A tryptophan in a surface loop offers a broad aromatic ring to any protein that approaches this site. It belongs to the target, a histidine phosphatase family protein from Chloroflexota, and its surroundings consist mostly of loops rich in charged residues. The binder is a 65-residue miniprotein.

Target sequence: MSSTVYLVRHATPDWSRTDLRYDIPPGPPLTPQGEEEATRLGAFLRQAGVQRIYASPLERARRTAELAAVVAEADVNEEPAVAEWVRGESETAVLERFLPLWAAACVESEECGALALVTHGGPIRLLLQHLKLEQSVIDFYRKQFDRDNPLPPAGAWRITRKNPDALWQMELSFTPQPFRRYEPETVTV

Starting binder sequence: MTKEQEKVFNKVKKLYKEFEKNGETEFSEELKELIFEFAYLLFPGFSEGNTSDAYDLVEYYIQNA

Predicted starting complex, target first:
């Protein structure tokens, strides 16, 4: 039984709202550009067959999921475990809350089809590293987008596994703008 | 912006313009540190986990300067 989970970074937030804390709800809302990015994400998620979305409670993530879900015809549920990296949280603390939800999502996707987690760049990078994505791949994408996280706002990593004993297959599967894909010089299978 | 924020931002602008002028592809360590300093002064709740958002934030403010 295969699992398919999309790790989605929220769309572009309003950088002028410095009156709000960035790390706890609500946080900044989306810009009009961010709303357009979320709509494009929704079209991708529809084509991917995603019918269920779990979203961080931060407004920028909640709104991204809401807009994408309209287009994808998907259900949205709030999930605090995929919330932003809070100031003072260690990497271990972030993973301790995220990993049980990740495991449950994988099981659910095996039974009910592909689903998406709408979350934040930092937690996504930590999870990809935890799942053993090669650093060369991470570095290639972070240099392309914003020098730190391996995807842009509204970007989506597709994470699949053929069965619980198989290795994870991980691919950057969507960005709102065209992007260059990682191409290793030599791949020995 | 406060005077402290503006002082740090002016340093960021100077180094960012040199970065663009030189056609560099990676921020220098000095520029990265100043970007973080500016973001922390400006936006409550920035952490090491939202580094990429700090870069986006700075580029937003540079484009409006």

All structures and binding changes described here come from computer prediction, not from experiment.

In the starting model, binder F43, L57 and Y60 gather around that tryptophan, target W15. Binder D53 and D56 form salt bridges with target R9, while the backbone of binder P44 hydrogen-bonds to that of target Y22. Each mutant is built from and compared with the template, the best design so far. Substitutions always refer to the binder.

The mutant E26Q/E59Q/Y60R shows no change in predicted binding. In helix 3, R60 lies against target W15 as the tyrosine did, plausibly because a flat guanidinium group can also stack on a ring. Q26 settles against target K143, and Q59 remains peripheral. The starting design stays the template.

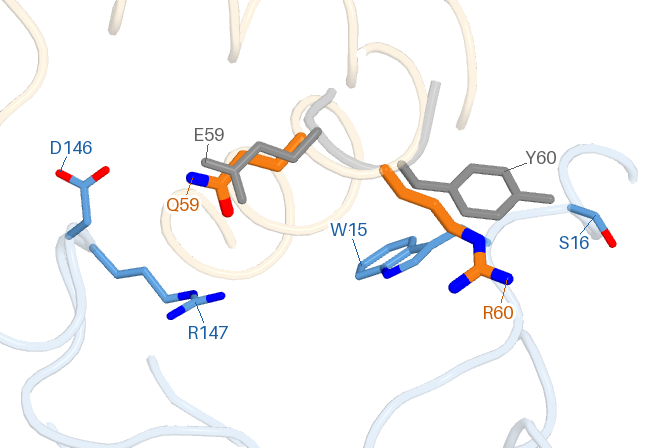
Y60R and E59Q near target W15, S16, D146 and R147, with old side chains gray, new ones orange and target residues blue. Each close-up shows one of several predicted models, with close polar atoms joined by dashes; the description keeps to bonds found in a majority of the models.

Combining D53N, Y55F and Y60L is predicted to be severely damaging, and the mutant cannot be placed reliably on the target. In the template, loop residue D53 pairs with target R9 and hydrogen-bonds to target Y22. Removing its charge is a plausible cause, although the changes to Y55 and Y60 may also contribute.

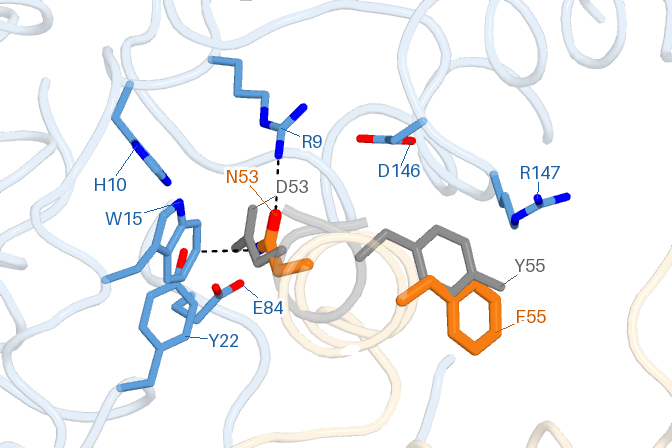
D53N and Y55F with target R9, H10, W15, Y22, E84, D146 and R147.

With E26L, F27Y and Y60P, predicted binding is greatly reduced, and again no dependable complex emerges. Proline lacks the amide hydrogen that a helix needs, so it may distort helix 3 as well as removing the ring beside target W15. The effects of the loop substitutions, near target K143 and R147, cannot be separated from this.

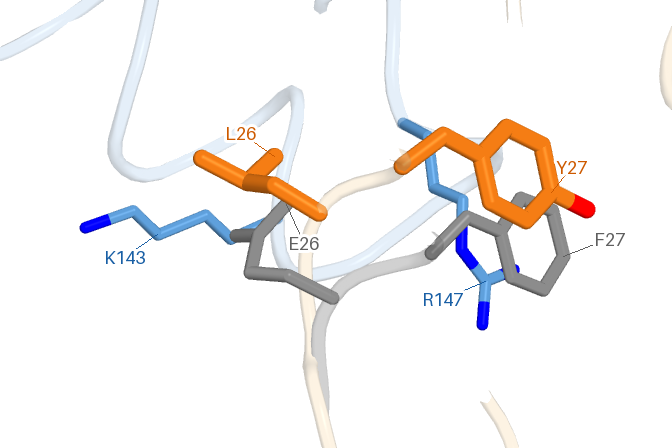
E26L and F27Y beside target K143 and R147.

The P44A/F46Q/D56S mutant is predicted to bind much more weakly, with its position left uncertain. The original side chains rest against target R21, rest against target Y22 and pair with target R9, respectively. Losing nonpolar surface and a salt bridge together may be more than the interface can absorb.

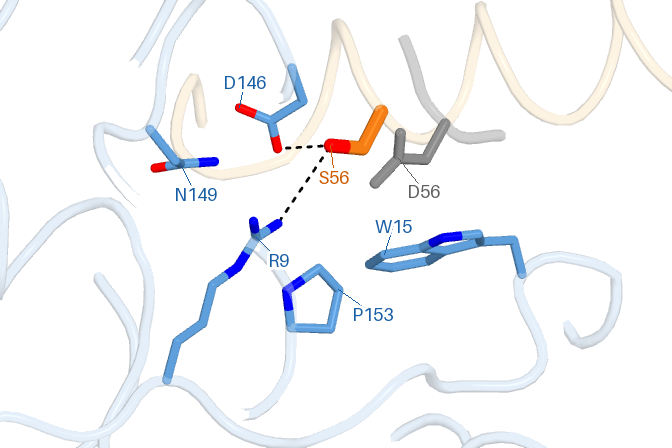
D56S among target R9, W15, D146, N149 and P153.

When Y60F is paired with Y61H, predicted binding is greatly improved. F60 keeps the contact with target W15 and extends it to S16. Y61 only grazed this loop, whereas the smaller H61 hydrogen-bonds to the backbone of W15. Elsewhere, binder E26 gains a salt bridge to target K143, and binder S52 trades a hydrogen bond to target N149 for one to E84. A closer fit of helix 3 is a reasonable explanation, and both substitutions enter the template.

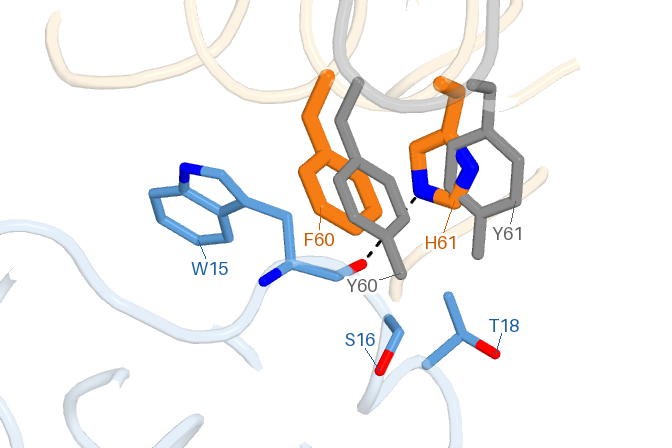
Y61H and Y60F beside target W15, S16 and T18.

F19V, Y40S and G45L together are predicted to be highly damaging. V19 in helix 1 hardly reaches target R147, and S40 in helix 2 loses the tyrosine's contact with target R87. L45 meets target R21, but the neighboring backbone bond from binder P44 to target Y22 disappears. Glycine may permit a loop shape that leucine resists.

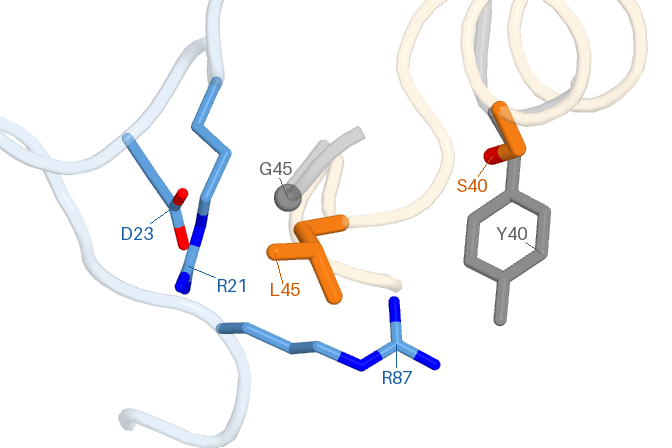
G45L and Y40S near target R21, D23 and R87.

The double mutant L57N/H61A is predicted to bind far more weakly. Alanine cannot make the histidine's hydrogen bond to the target W15 backbone. N57 still touches the tryptophan, but a polar amide is probably a poorer partner for the ring than leucine.

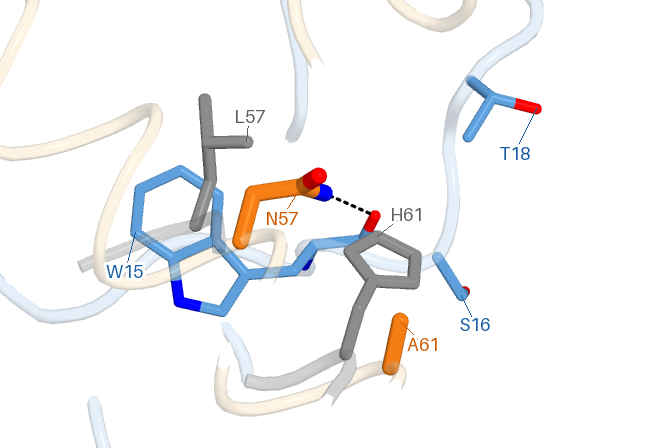
L57N and H61A with target W15, S16 and T18.

For E26D/S52T/F60Y, predicted binding is reduced. Here the shorter D26 gives up the salt bridges to target R142 and K143. T52 adds contacts with target Y22, W85 and G121, but its neighbor D53 loses its links to target H10 and R60, suggesting that the added methyl group displaces the loop. Binder Y60 touches the same residues as F60.

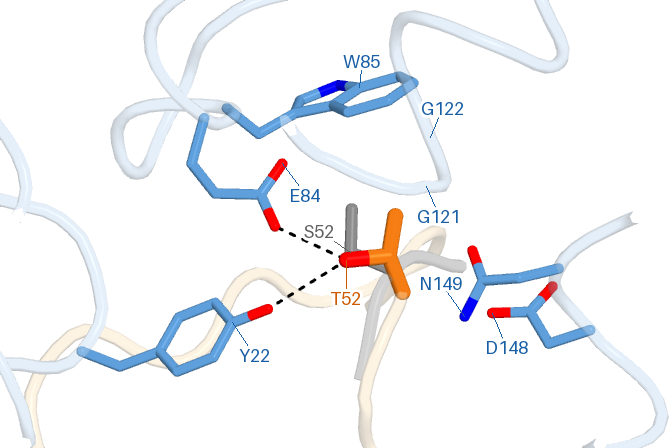
S52T among target Y22, E84, W85, G121, G122, D148 and N149.

Introducing E26A, L57E and F60L is predicted to weaken binding drastically, leaving no trustworthy arrangement of the two proteins. Alanine cannot pair with target R142 or K143. The other substitutions put a charge and a nonaromatic side chain where the template meets target W15, and any of the three could contribute.

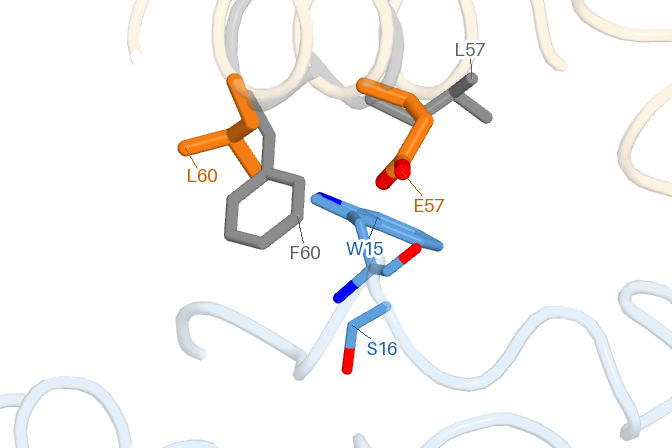
F60L and L57E by target W15 and S16, with the mutant overlaid on the template's pose.

F19H with D56A is predicted to bind more weakly. H19 fails to keep the phenylalanine's contact with target R147. A56 touches target W15 but cannot form the salt bridge to R9. The aspartate sits close to the like charge of target D146, yet the result suggests that its pairing with arginine may outweigh that repulsion.

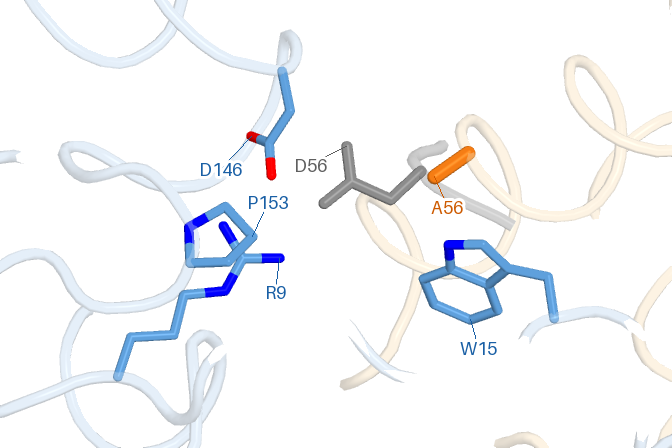
D56A with target R9, W15, D146 and P153.

The set F19Y/F46M/Y55F is predicted to be tolerated, with no clear gain, so the template is retained. Methionine, flexible and nonpolar, replaces phenylalanine against target Y22. F55 stays against target R147, while Y19 only brushes it. The backbone of binder P44 exchanges target Y22 for R87, so this loop appears to have some freedom.

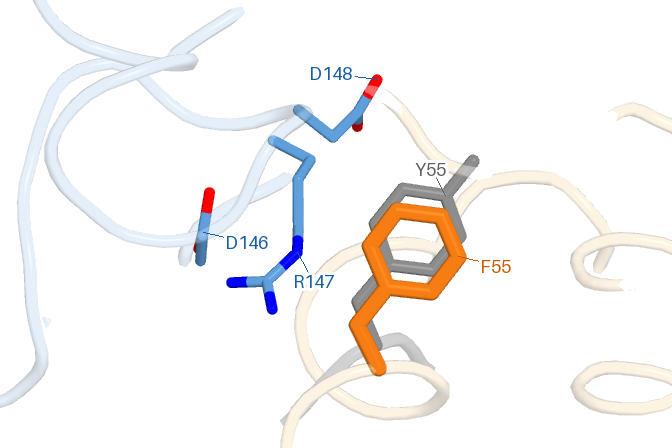
Y55F beside target D146, R147 and D148.

Predicted binding is reduced in the P44W/D56S/F60G mutant. W44 keeps the backbone bond to target Y22 and reaches R87, while S56 swaps the salt bridge to target R9 for a hydrogen bond to D146. G60 loses contact with target W15, and binder H61 loses its hydrogen bond too, as though the ring at position 60 helps hold the histidine in place.

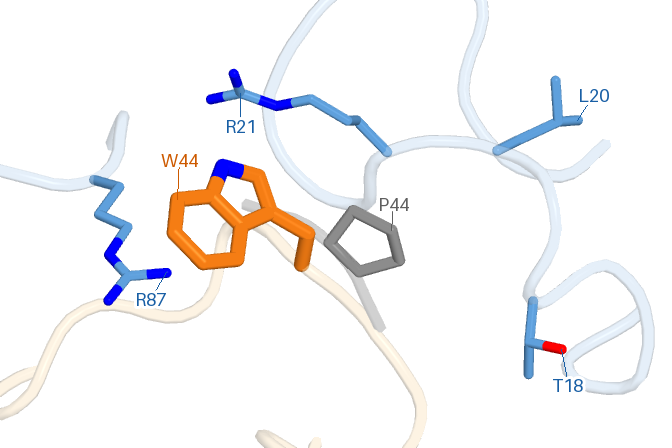
P44W near target T18, L20, R21 and R87.

The pair E26K and G45S is predicted to be damaging. K26 brings a positive charge up to target R142, turning attraction into likely repulsion. S45 hydrogen-bonds to target D23 but, as with leucine at this position, the backbone bond between binder P44 and target Y22 is lost.

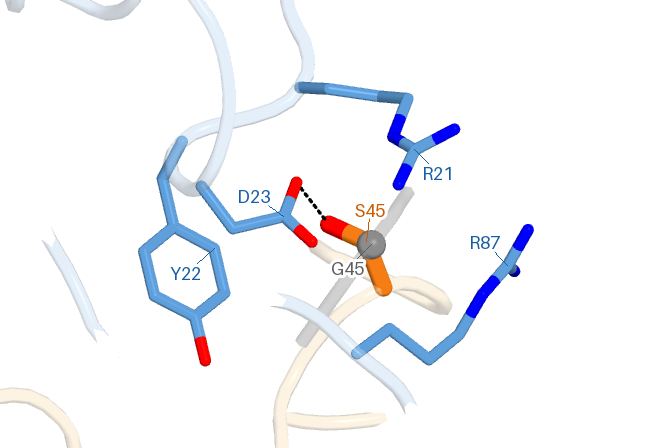
G45S with target R21, Y22, D23 and R87.

The T25E/E26D/F27Y mutant is predicted to bind more tightly and becomes the template. In this loop, E25 forms a salt bridge with target K143 and a backbone hydrogen bond to R147, both scarcely touched by the threonine. D26 pairs with target R142, and Y27 keeps the ring against R147. E26D lost its salt bridges in an earlier mutant, so its value may depend on its neighbors: here adjacent acids share the basic patch.

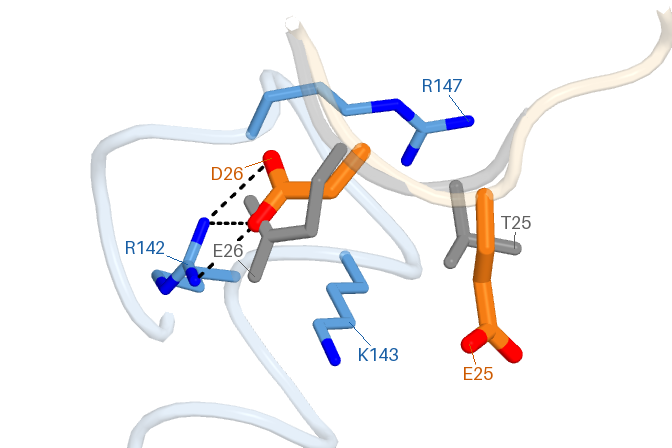
E26D and T25E facing target R142, K143 and R147.

With N50D, A54I and L57T, the binder is predicted to bind more weakly. D50 places a negative charge beside target E84, and I54 finds no lasting partner. T57 hydrogen-bonds to target W15 but offers it less nonpolar surface than leucine. Charge repulsion and poorer coverage of the ring are both plausible causes.

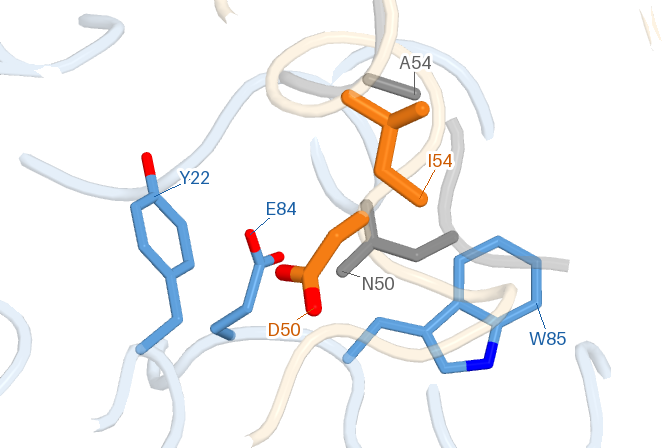
N50D and A54I near target Y22, E84 and W85.

E25W combined with P44L lowers predicted binding. W25 lies against target D139 and K143 but cannot form a salt bridge, and neighboring binder D26 loses its own to target R142. L44 keeps the backbone bond to target Y22 while losing contact with R21. The added bulk appears not to repay these losses.

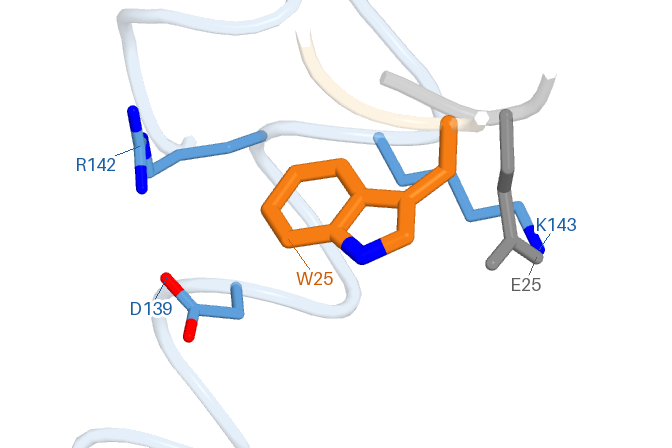
E25W beside target D139, R142 and K143.

Y27T, P44W and F46I are jointly predicted to be strongly damaging. T27 scarcely reaches target R147, and the backbone bond from binder E25 to that arginine is lost, suggesting that the ring at position 27 supports the loop. W44 and I46 keep the contacts with target R21 and Y22, so any cost of theirs is harder to see.

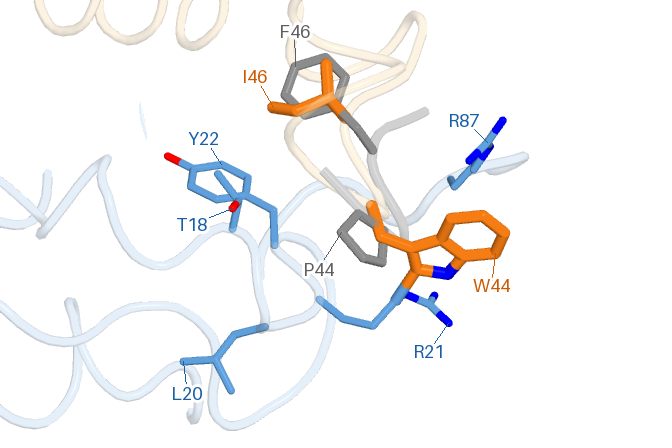
P44W and F46I with target T18, L20, R21, Y22 and R87.

The combination E25D/P44E/Y55F is predicted to be advantageous. E44 preserves the backbone bond to target Y22 and lies against R21, where a negative charge should be welcome, although no salt bridge is modelled. F55 spreads across target D146, R147 and D148. D25 gives up the salt bridge to target K143 and the backbone bond to R147, so the contacts explain the gain only in part. All three substitutions are kept.

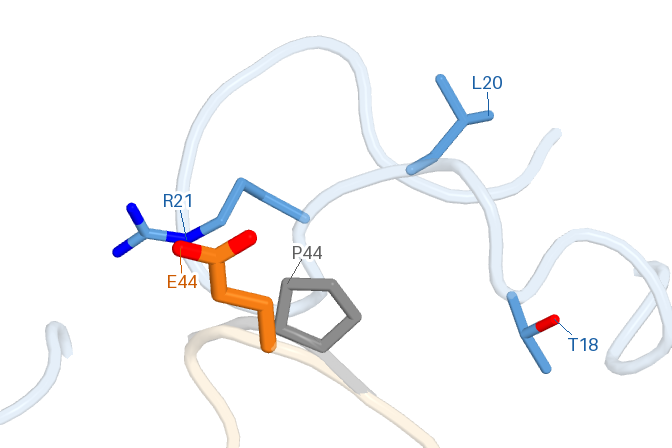
P44E near target T18, L20 and R21.

This mutant is the best design overall and is predicted to bind much more tightly than the starting one. Relative to the start, it carries T25D, E26D, F27Y, P44E, Y55F, Y60F and Y61H, and its interface is modelled with confidence.

Final binder sequence: MTKEQEKVFNKVKKLYKEFEKNGEDDYSEELKELIFEFAYLLFEGFSEGNTSDAFDLVEFHIQNA

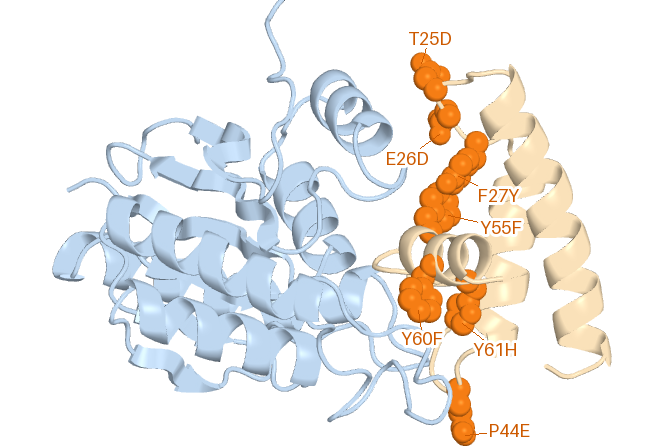
The final complex, with the target pale blue, the binder pale orange and side chains that differ from the start shown as orange spheres.

The predictions favor a binder that surrounds target W15 with nonpolar side chains, F43, L57 and F60, and reaches its backbone with H61. They favor aspartates at binder positions 53 and 56 to pair with target R9, with a small serine at 52 alongside. Target R142 and K143 are best met by an acidic loop at binder positions 25 and 26, and target R147 by aromatic rings at 27 and 55. Near target R21 and Y22, the preferred binder loop has glutamate at 44, glycine at 45 and phenylalanine at 46, where methionine also appears acceptable.

The predictions disfavor polar replacements for binder L57, leucine, proline or glycine at 60, and loss of the acid at 56. They also argue against a side chain at 45, a small one at 27, a positive charge facing target R142 and an added acid beside target E84. Because every mutant carries several substitutions, these preferences are inferences from combinations, and a new contact alone is no assurance of tighter predicted binding.